# Editing a nanobody against PhoB

The target is the bacterial phosphate regulon transcriptional regulatory protein PhoB.

Target sequence: MVYRGGKEILLNRHEFEILVYLASHPGWVRSKEQIYEAVWTEEVMDYENAVMWCISQLRKKLRNNPKRMPYIETVWGMGYKFNSGI

Starting nanobody, numbered sequentially: QLQLVESGGGLVQPGGSLRLSCAASGFTFDYLVMAWVRQPHGKGLEYIATIIEVIDITYYSDSVKGRFTISRDNAKNTLYLQMNSLKPEDTAMYYCARLILGTVLSFGYKGQGTQVTVSS

The predicted pose of the binder on its target:
């Protein structure tokens, strides 16, 4: 059961595991392949789209203020990283 | 050197409460993802609570949701687990840990543990 500010939010297993993977090392860039290999136990035909969809869902579900920098940042040509804001 | 030291365990009656503490030392506090896990005697590790404080995310397993609360005091560099309505099945060694992956069994580092025993 996942909560944000005491309110339940619905993350599936892949979304939650991606969040923890990125947040456990803020600022480290993880490629789509690295995220896939760390998080998926099953084979998928198009893992890049699966990862991109989960990132999109996390961004929507974690957004409190549309003017705030996203916690999950795209590093063009490389992958994604967690921005702690610290 | 990062060190994690759990404390606050003990013997309590069913329905009782305990607060566990995890003192962290040897690091400046870039608090990534911290968790409480437990191991009942003769069984595997159970992942029970996680906090990602910077984005105000907490997770609880179904076995403890509504009874346990994870929290952190940044000034004291300490992680807490408030345990209420304790049951005999909560008897276990309790560890705090830093997570490196979101699966229940992926731990990067954990302390020595503190024993909690719930018995009449």
């Amino acid at each position: 059961m996942v909560y944000r500010g005491g309110k339940e939010i619905l993350l599936n297993r892949h979304e939650f595991e991606i969040l923890v993977y990125l947040a456990s090392h803020p600022g480290w860039v993880r490629s789509k392949e690295q995220i896939y290999e760390a998080v998926w136990t099953e084979e998928v035909m198009d893992y890049e789209n699966a990862v991109m969809w989960c990132i999109s869902q996390l961004r929507k579900k974690l957004r409190n203020n549309p003017k705030r920098m996203p916690y999950i940042e795209t590093v063009w040509g490389m992958g994604y990283k967690f921005n702690s804001g610290i | 050197q990062l060190q994690l030291v759990e404390s606050g365990g003990g013997l309590v009656q069913p329905g009782g409460s305990l607060r566990l503490s995890c003192a962290a030392s040897g690091f400046t506090f870039d608090y990534l993802v911290m968790a409480w896990v437990r191991q009942p005697h003769g069984k595997g590790l159970e992942y029970i609570a996680t906090i990602i404080e910077v984005i105000d995310i907490t997770y609880y397993s179904d076995s403890v949701k509504g009874r346990f609360t994870i929290s952190r005091d940044n000034a004291k560099n300490t992680l807490y687990l408030q345990m209420n309505s304790l049951k005999p099945e909560d008897t276990a060694m309790y560890y705090c840990a830093r997570l490196i992956l979101g699966t229940v069994l992926s731990f990067g580092y954990k302390g020595q543990g503190t024993q909690v025993t719930v018995s009449s």

Every structure and outcome here comes from computation, not from experiment.

## The binder's strand and CDR3 loop

Q: How is the thermodynamic favourability of binding affected by Val33Ser/Asp56Glu/Ile57Val/Arg98Thr?

A: It is predicted to fall sharply. In the starting binder, Val33 rests against target Ala23 and Ser24, Asp56 hydrogen-bonds to target Gly5, Ile57 meets target Val2 and Arg4, and Arg98 makes only glancing contact. The variant cannot be placed reliably, so no single edit takes the blame.

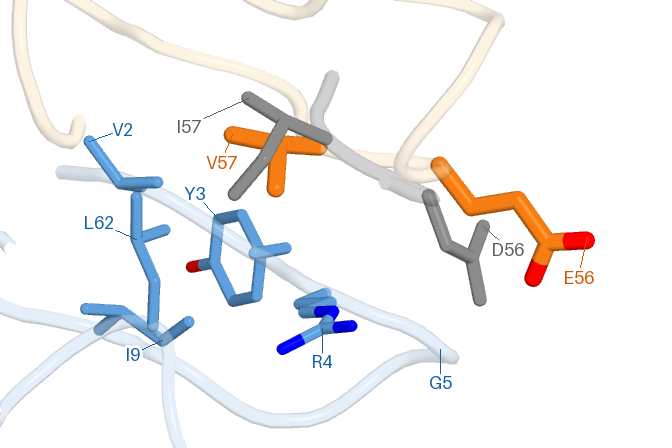
Ile57Val/Asp56Glu near target Val2, Arg4 and Gly5, with old side chains gray, new ones orange and target residues blue. Dashes in these pictures mark polar contacts in a single prediction; the text counts only contacts that most of the models share.

Q: Does Val33Met/Leu101Phe affect how the nanobody binds?

A: It seems to: predicted binding weakens greatly. Binder Val33 and Leu101 lie against a target helix, the latter at Tyr21. Larger side chains may crowd this surface, but there is no trustworthy model to check.

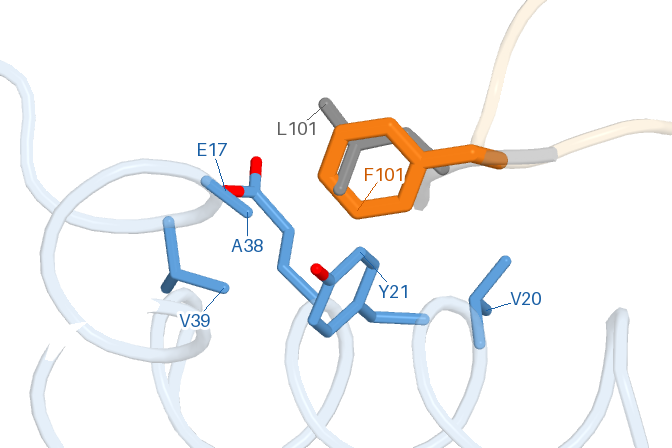
Leu101Phe near target Val20, Tyr21 and Ala38.

Q: Does Gly102Leu/Thr103Arg leave binding better or worse than the incumbent's, that of the best design so far?

A: Better, by prediction, and both edits are kept. Binder Gly102 only grazed the helix, whereas leucine packs against target Phe16 and Glu17. Binder Thr103 had no lasting partner, whereas arginine hydrogen-bonds to the backbone of target Glu37 and Ala38 and touches Val39 and Thr41. Either longer side chain could supply the gain.

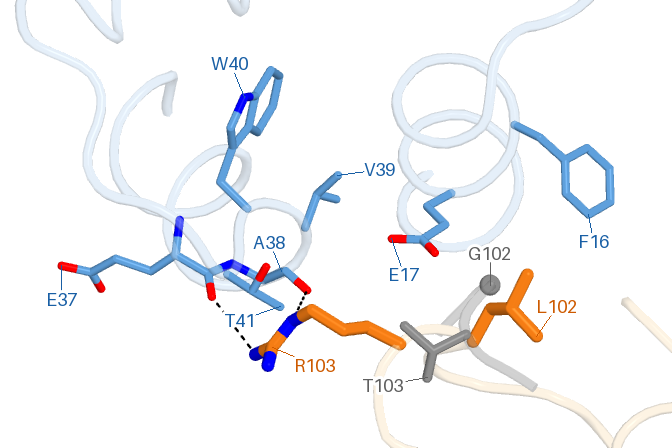
Gly102Leu/Thr103Arg near target Phe16, Glu17, Glu37 and Ala38.

## The target's hydrophobic pocket and helices

Q: What is the impact of Ile55Glu/Leu99Ser on binding strength?

A: Predicted strength decreases steeply. Binder Ile55 sits among target Leu19, Tyr71 and Phe82, with a backbone hydrogen bond to Arg4. Glutamate instead forms a salt bridge with target Arg68 and a hydrogen bond to Tyr71, while binder Ser99 gives up packing against target Val20. The new polar bonds apparently cannot repay the lost nonpolar contact.

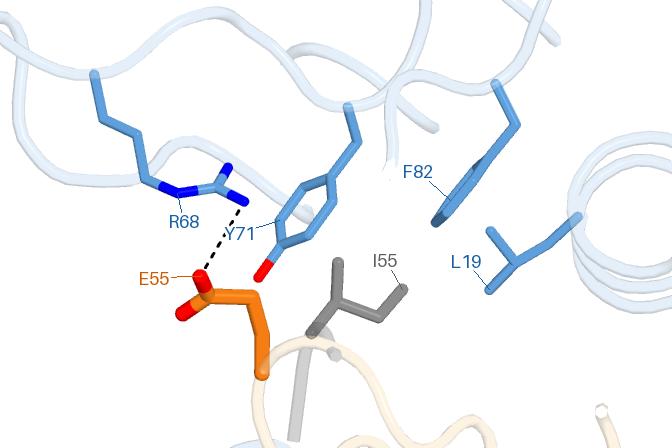
Ile55Glu near target Leu19, Arg68, Tyr71 and Phe82.

Q: Is binding enhanced by the Val33Tyr/Ile57Gln/Tyr59Leu/Arg103Glu variant?

A: No, it is predicted to be greatly diminished. The edits enlarge binder position 33, make 57 polar, reverse the charge at 103 and remove a ring that touches target Met1, Val2 and Phe16. Without a dependable structure, the cause stays open.

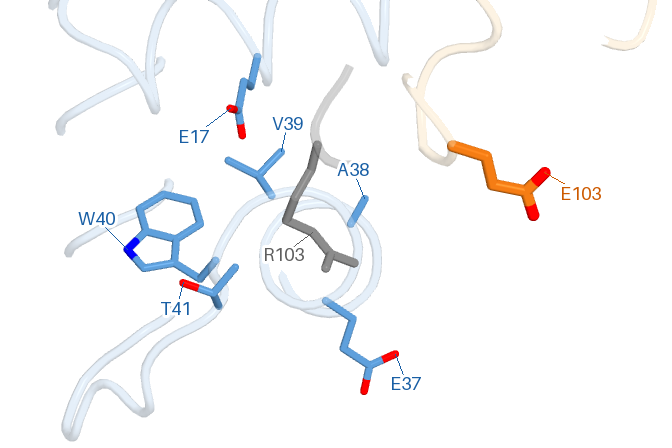
Arg103Glu, overlaid on the incumbent's pose, near target Glu37, Ala38 and Thr41.

Q: True or false: Leu32Ala/Ile57Val/Ile100Val/Leu102Met makes a weaker binder.

A: False. It is predicted to bind more strongly and becomes the incumbent. Binder Met102 adds target Val20 to the Phe16 and Glu17 contacts, and binder Val100 keeps its backbone bond to target Ser24. Binder position 32 stays out of contact, Val57 lets go of target Val2, and binder Arg98 loses a bond to target Ser24. Methionine's reach is a plausible benefit, though it is not isolated.

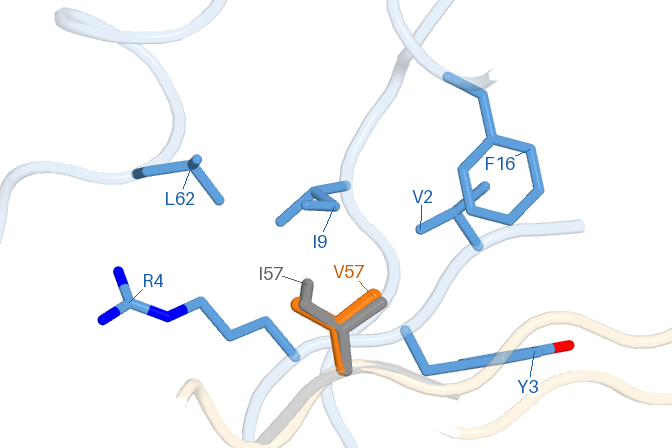
Ile57Val near target Val2, Tyr3 and Arg4.

Q: How does Ile55Val/Val100Ile affect the thermodynamic favourability of binding?

A: It is about unchanged in the prediction, so the incumbent stays. Binder Val55 loses target Leu19 but holds Leu62, Tyr71 and Phe82, while binder Ile52 and Val54 pick up contacts. Both edited positions keep their backbone hydrogen bonds, as might be expected from swapping such similar branched residues.

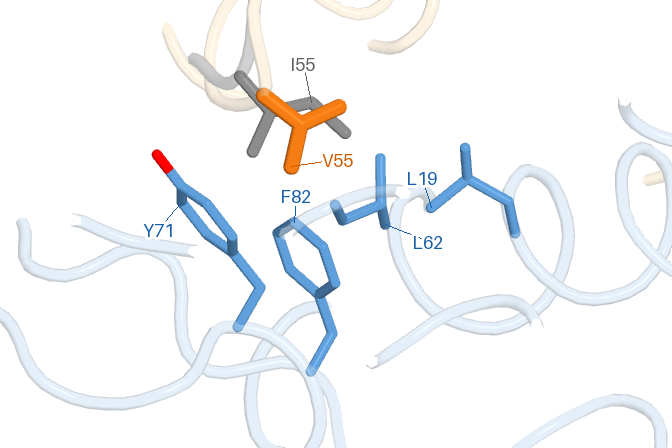
Ile55Val near target Leu19, Leu62, Tyr71 and Phe82.

Q: Tell me whether Tyr59Gly/Arg103Trp affects binding.

A: It seems to: modelled binding weakens. Glycine removes the binder ring that lay against target Val2 and Phe16. Tryptophan loses arginine's bonds to the backbone of target Glu37 and Ala38, merely brushing Ala38. Either loss could matter.

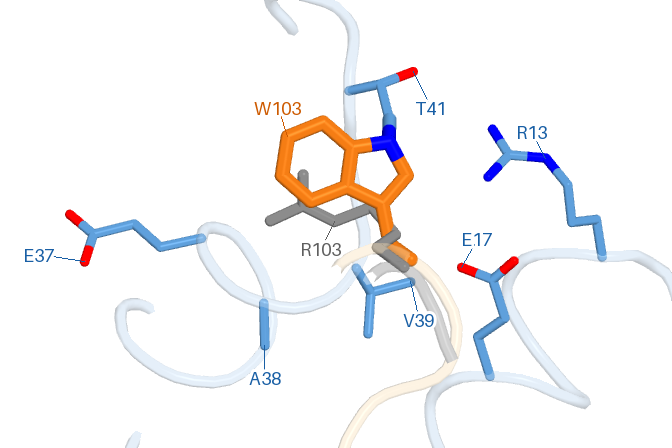
Arg103Trp near target Glu37, Ala38 and Val39.

Q: Does Ile55Val/Met102Phe bind better or worse than the incumbent?

A: Better, as computed, and both edits carry forward. Each position retains its target partners, while binder Ile52, Val54 and Val57 gain contact with target Val20, Tyr71 and Leu19, respectively. Since Ile55Val earlier appeared in a neutral variant, the phenylalanine ring against target Phe16 and Val20 is the likelier contributor, although neither edit is tested alone.

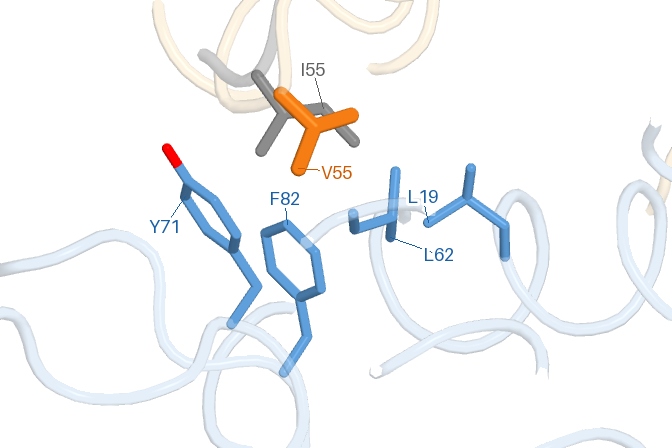
Ile55Val amid target Leu19, Leu62, Tyr71 and Phe82.

Q: Identify the impact of Tyr31Glu/Val100Ile/Phe102Ile/Gly108Asp on binding strength.

A: Predicted strength decreases. Binder position 31 keeps target Ile86 but loses Ser84, and binder Val55 loses target Leu19. Binder positions 100 and 102 keep their partners, 108 has none, and Arg103 gains some. Removing two aromatic rings may loosen the fit, but the contacts give no clear explanation.

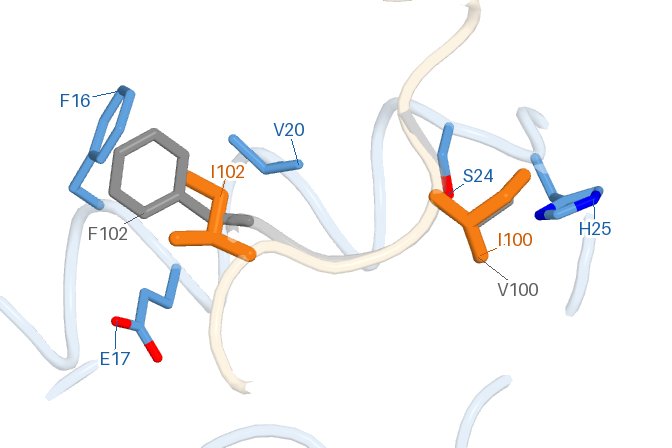
Phe102Ile/Val100Ile near target Phe16, Val20, Ser24 and His25.

## The binder's CDR2 and its neighbours

Q: Is binding enhanced by Val55Gln/Val57Ile?

A: No, computed binding is much diminished. Glutamine loses all of valine's steady contacts, including the backbone bond to target Arg4. Binder Ile57 trades target Leu19 for Tyr71, and binder Ile52 and Val54 shed packing, although polar bonds appear nearby. Isoleucine at 57 served in earlier incumbents, so suspicion falls on offering a polar amide to a nonpolar pocket.

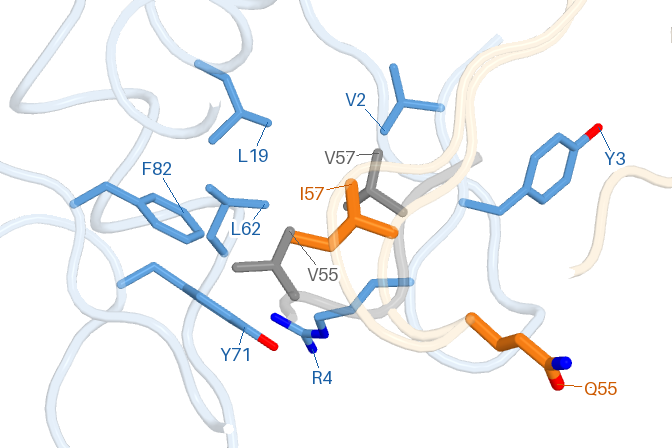
Val55Gln/Val57Ile near target Arg4, Leu19, Tyr71 and Phe82.

Q: True or false: Ile52Trp/Tyr59Val weakens binding.

A: True, it is predicted to become far weaker. In the incumbent, Ile52 fits against target Leu19 and Val20, and binder Tyr59 against target Phe16. Tryptophan may be too bulky and valine too short, but no credible complex emerges to confirm either.

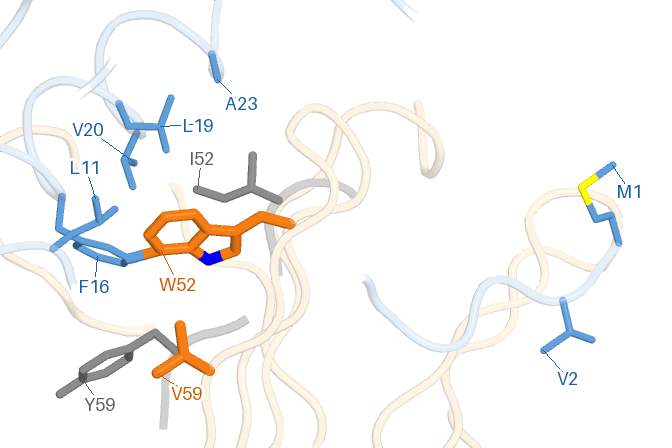
Ile52Trp/Tyr59Val near target Phe16, Leu19 and Val20.

Q: What happens to the thermodynamic favourability of binding with Tyr31Arg/Val55Glu?

A: It drops a long way in the prediction. Binder Glu55 leaves the pocket and only skims target Gly5, while binder Arg31 loses tyrosine's close fit to target Ser84 and Ile86. Glutamate at 55 again accompanies a large loss, consistent with the cost of burying a charge.

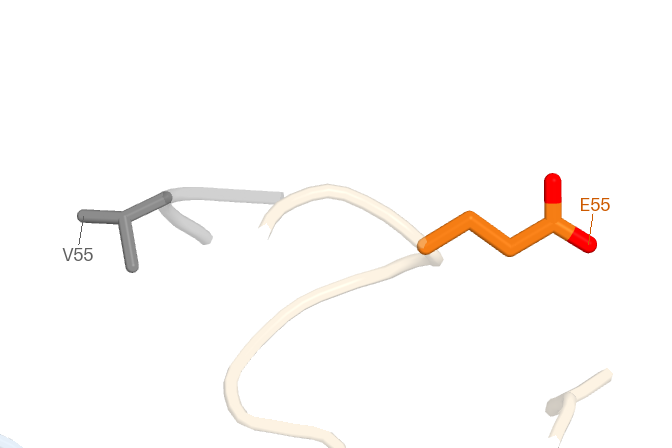
Val55Glu, with the incumbent overlaid on the variant's pose and no target residue near enough to draw.

Q: Does Tyr31His/Val55Phe/Asp56Arg/Val57Leu affect binding?

A: It appears to: predicted binding weakens severely. Binder Phe55 still touches the pocket residues but loses the backbone bond to target Arg4, and binder Arg56 keeps only the backbone-to-backbone bond with target Gly5. Binder Leu57 shifts to target Val2, and binder His31 hardly engages. Hydrophobicity alone may not suffice at 55 if a large ring displaces the backbone.

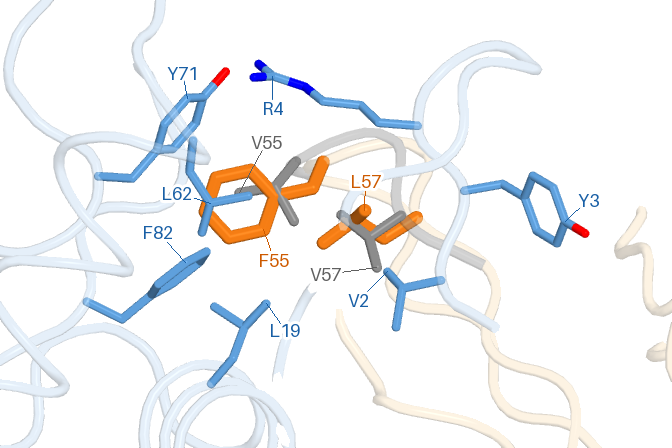
Val55Phe/Val57Leu near target Val2, Arg4, Leu19 and Phe82.

Q: Does Val33Tyr/Val54Leu/Asp56Leu/Thr58Phe leave binding better or worse than the incumbent's?

A: Far worse, by prediction. In the incumbent, Asp56 and Thr58 pair with the backbone of target Gly5 and Tyr3, while binder Val54 meets target Tyr71, Phe82 and Ser84. Added bulk here or at binder position 33 could spoil the fit, though the variant's placement is too uncertain to tell.

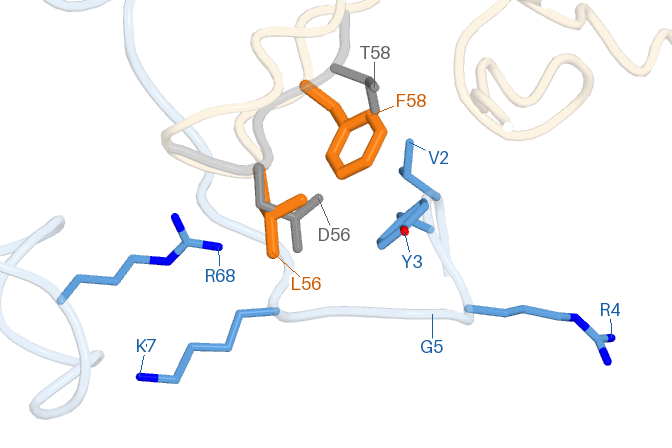
Thr58Phe/Asp56Leu near target Tyr3, Arg4 and Gly5.

Q: What does Asp56Glu/Val57Ile/Arg98Thr/Phe102Leu do to binding strength?

A: Predicted strength decreases greatly. Binder Glu56 keeps backbone pairing with target Gly5 but loses aspartate's additional bond, perhaps because it is too long. Binder positions 55 and 57 lose target Leu19, binder Leu102 misses target Val20, and binder Thr98 has no steady contact. Several small losses may add up.

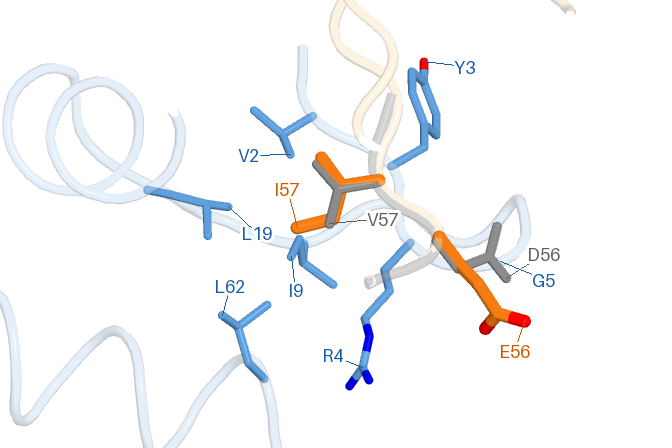
Val57Ile/Asp56Glu near target Arg4, Gly5, Leu19 and Leu62.

## The whole interface

The best design is the incumbent established by Ile55Val/Met102Phe. It differs from the start by Leu32Ala/Ile55Val/Ile57Val/Ile100Val/Gly102Phe/Thr103Arg and is predicted to bind far better, with a confidently modelled interface.

Final sequence: QLQLVESGGGLVQPGGSLRLSCAASGFTFDYAVMAWVRQPHGKGLEYIATIIEVVDVTYYSDSVKGRFTISRDNAKNTLYLQMNSLKPEDTAMYYCARLVLFRVLSFGYKGQGTQVTVSS

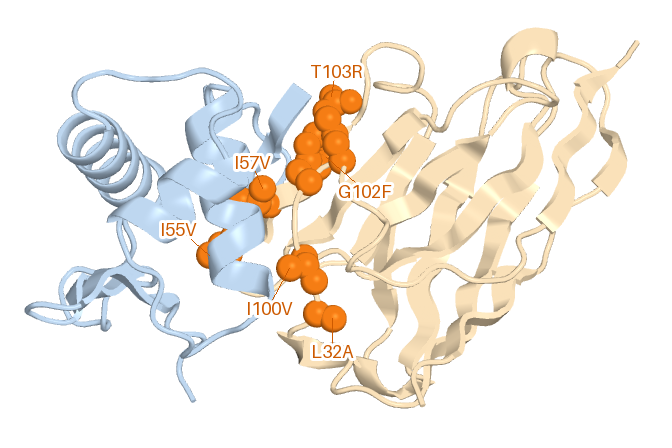
The final complex, with the target pale blue, the binder pale orange and side chains that differ from the start as orange spheres.

The predictions favour valine or isoleucine at binder position 55, in the pocket of target Leu19, Leu62, Tyr71 and Phe82. At binder position 102 they favour a large hydrophobic residue, phenylalanine in the best design, spanning target Phe16, Glu17 and Val20.

They also favour preserving backbone pairing from binder Asp56, Thr58 and Tyr60 to target Gly5, Tyr3 and Met1. Around this, the binder does best with compact aliphatic residues at 33, 52, 54, 57 and 100, and tyrosines at 31 and 59. Binder Arg103 arrives with a gain, though its contacts do not persist in the final model.

Because edits always come in groups, the warnings are inferences. The predictions disfavour polar, charged or bulky residues at binder position 55, extra bulk at 33 or 52, and replacing Asp56 or Tyr59.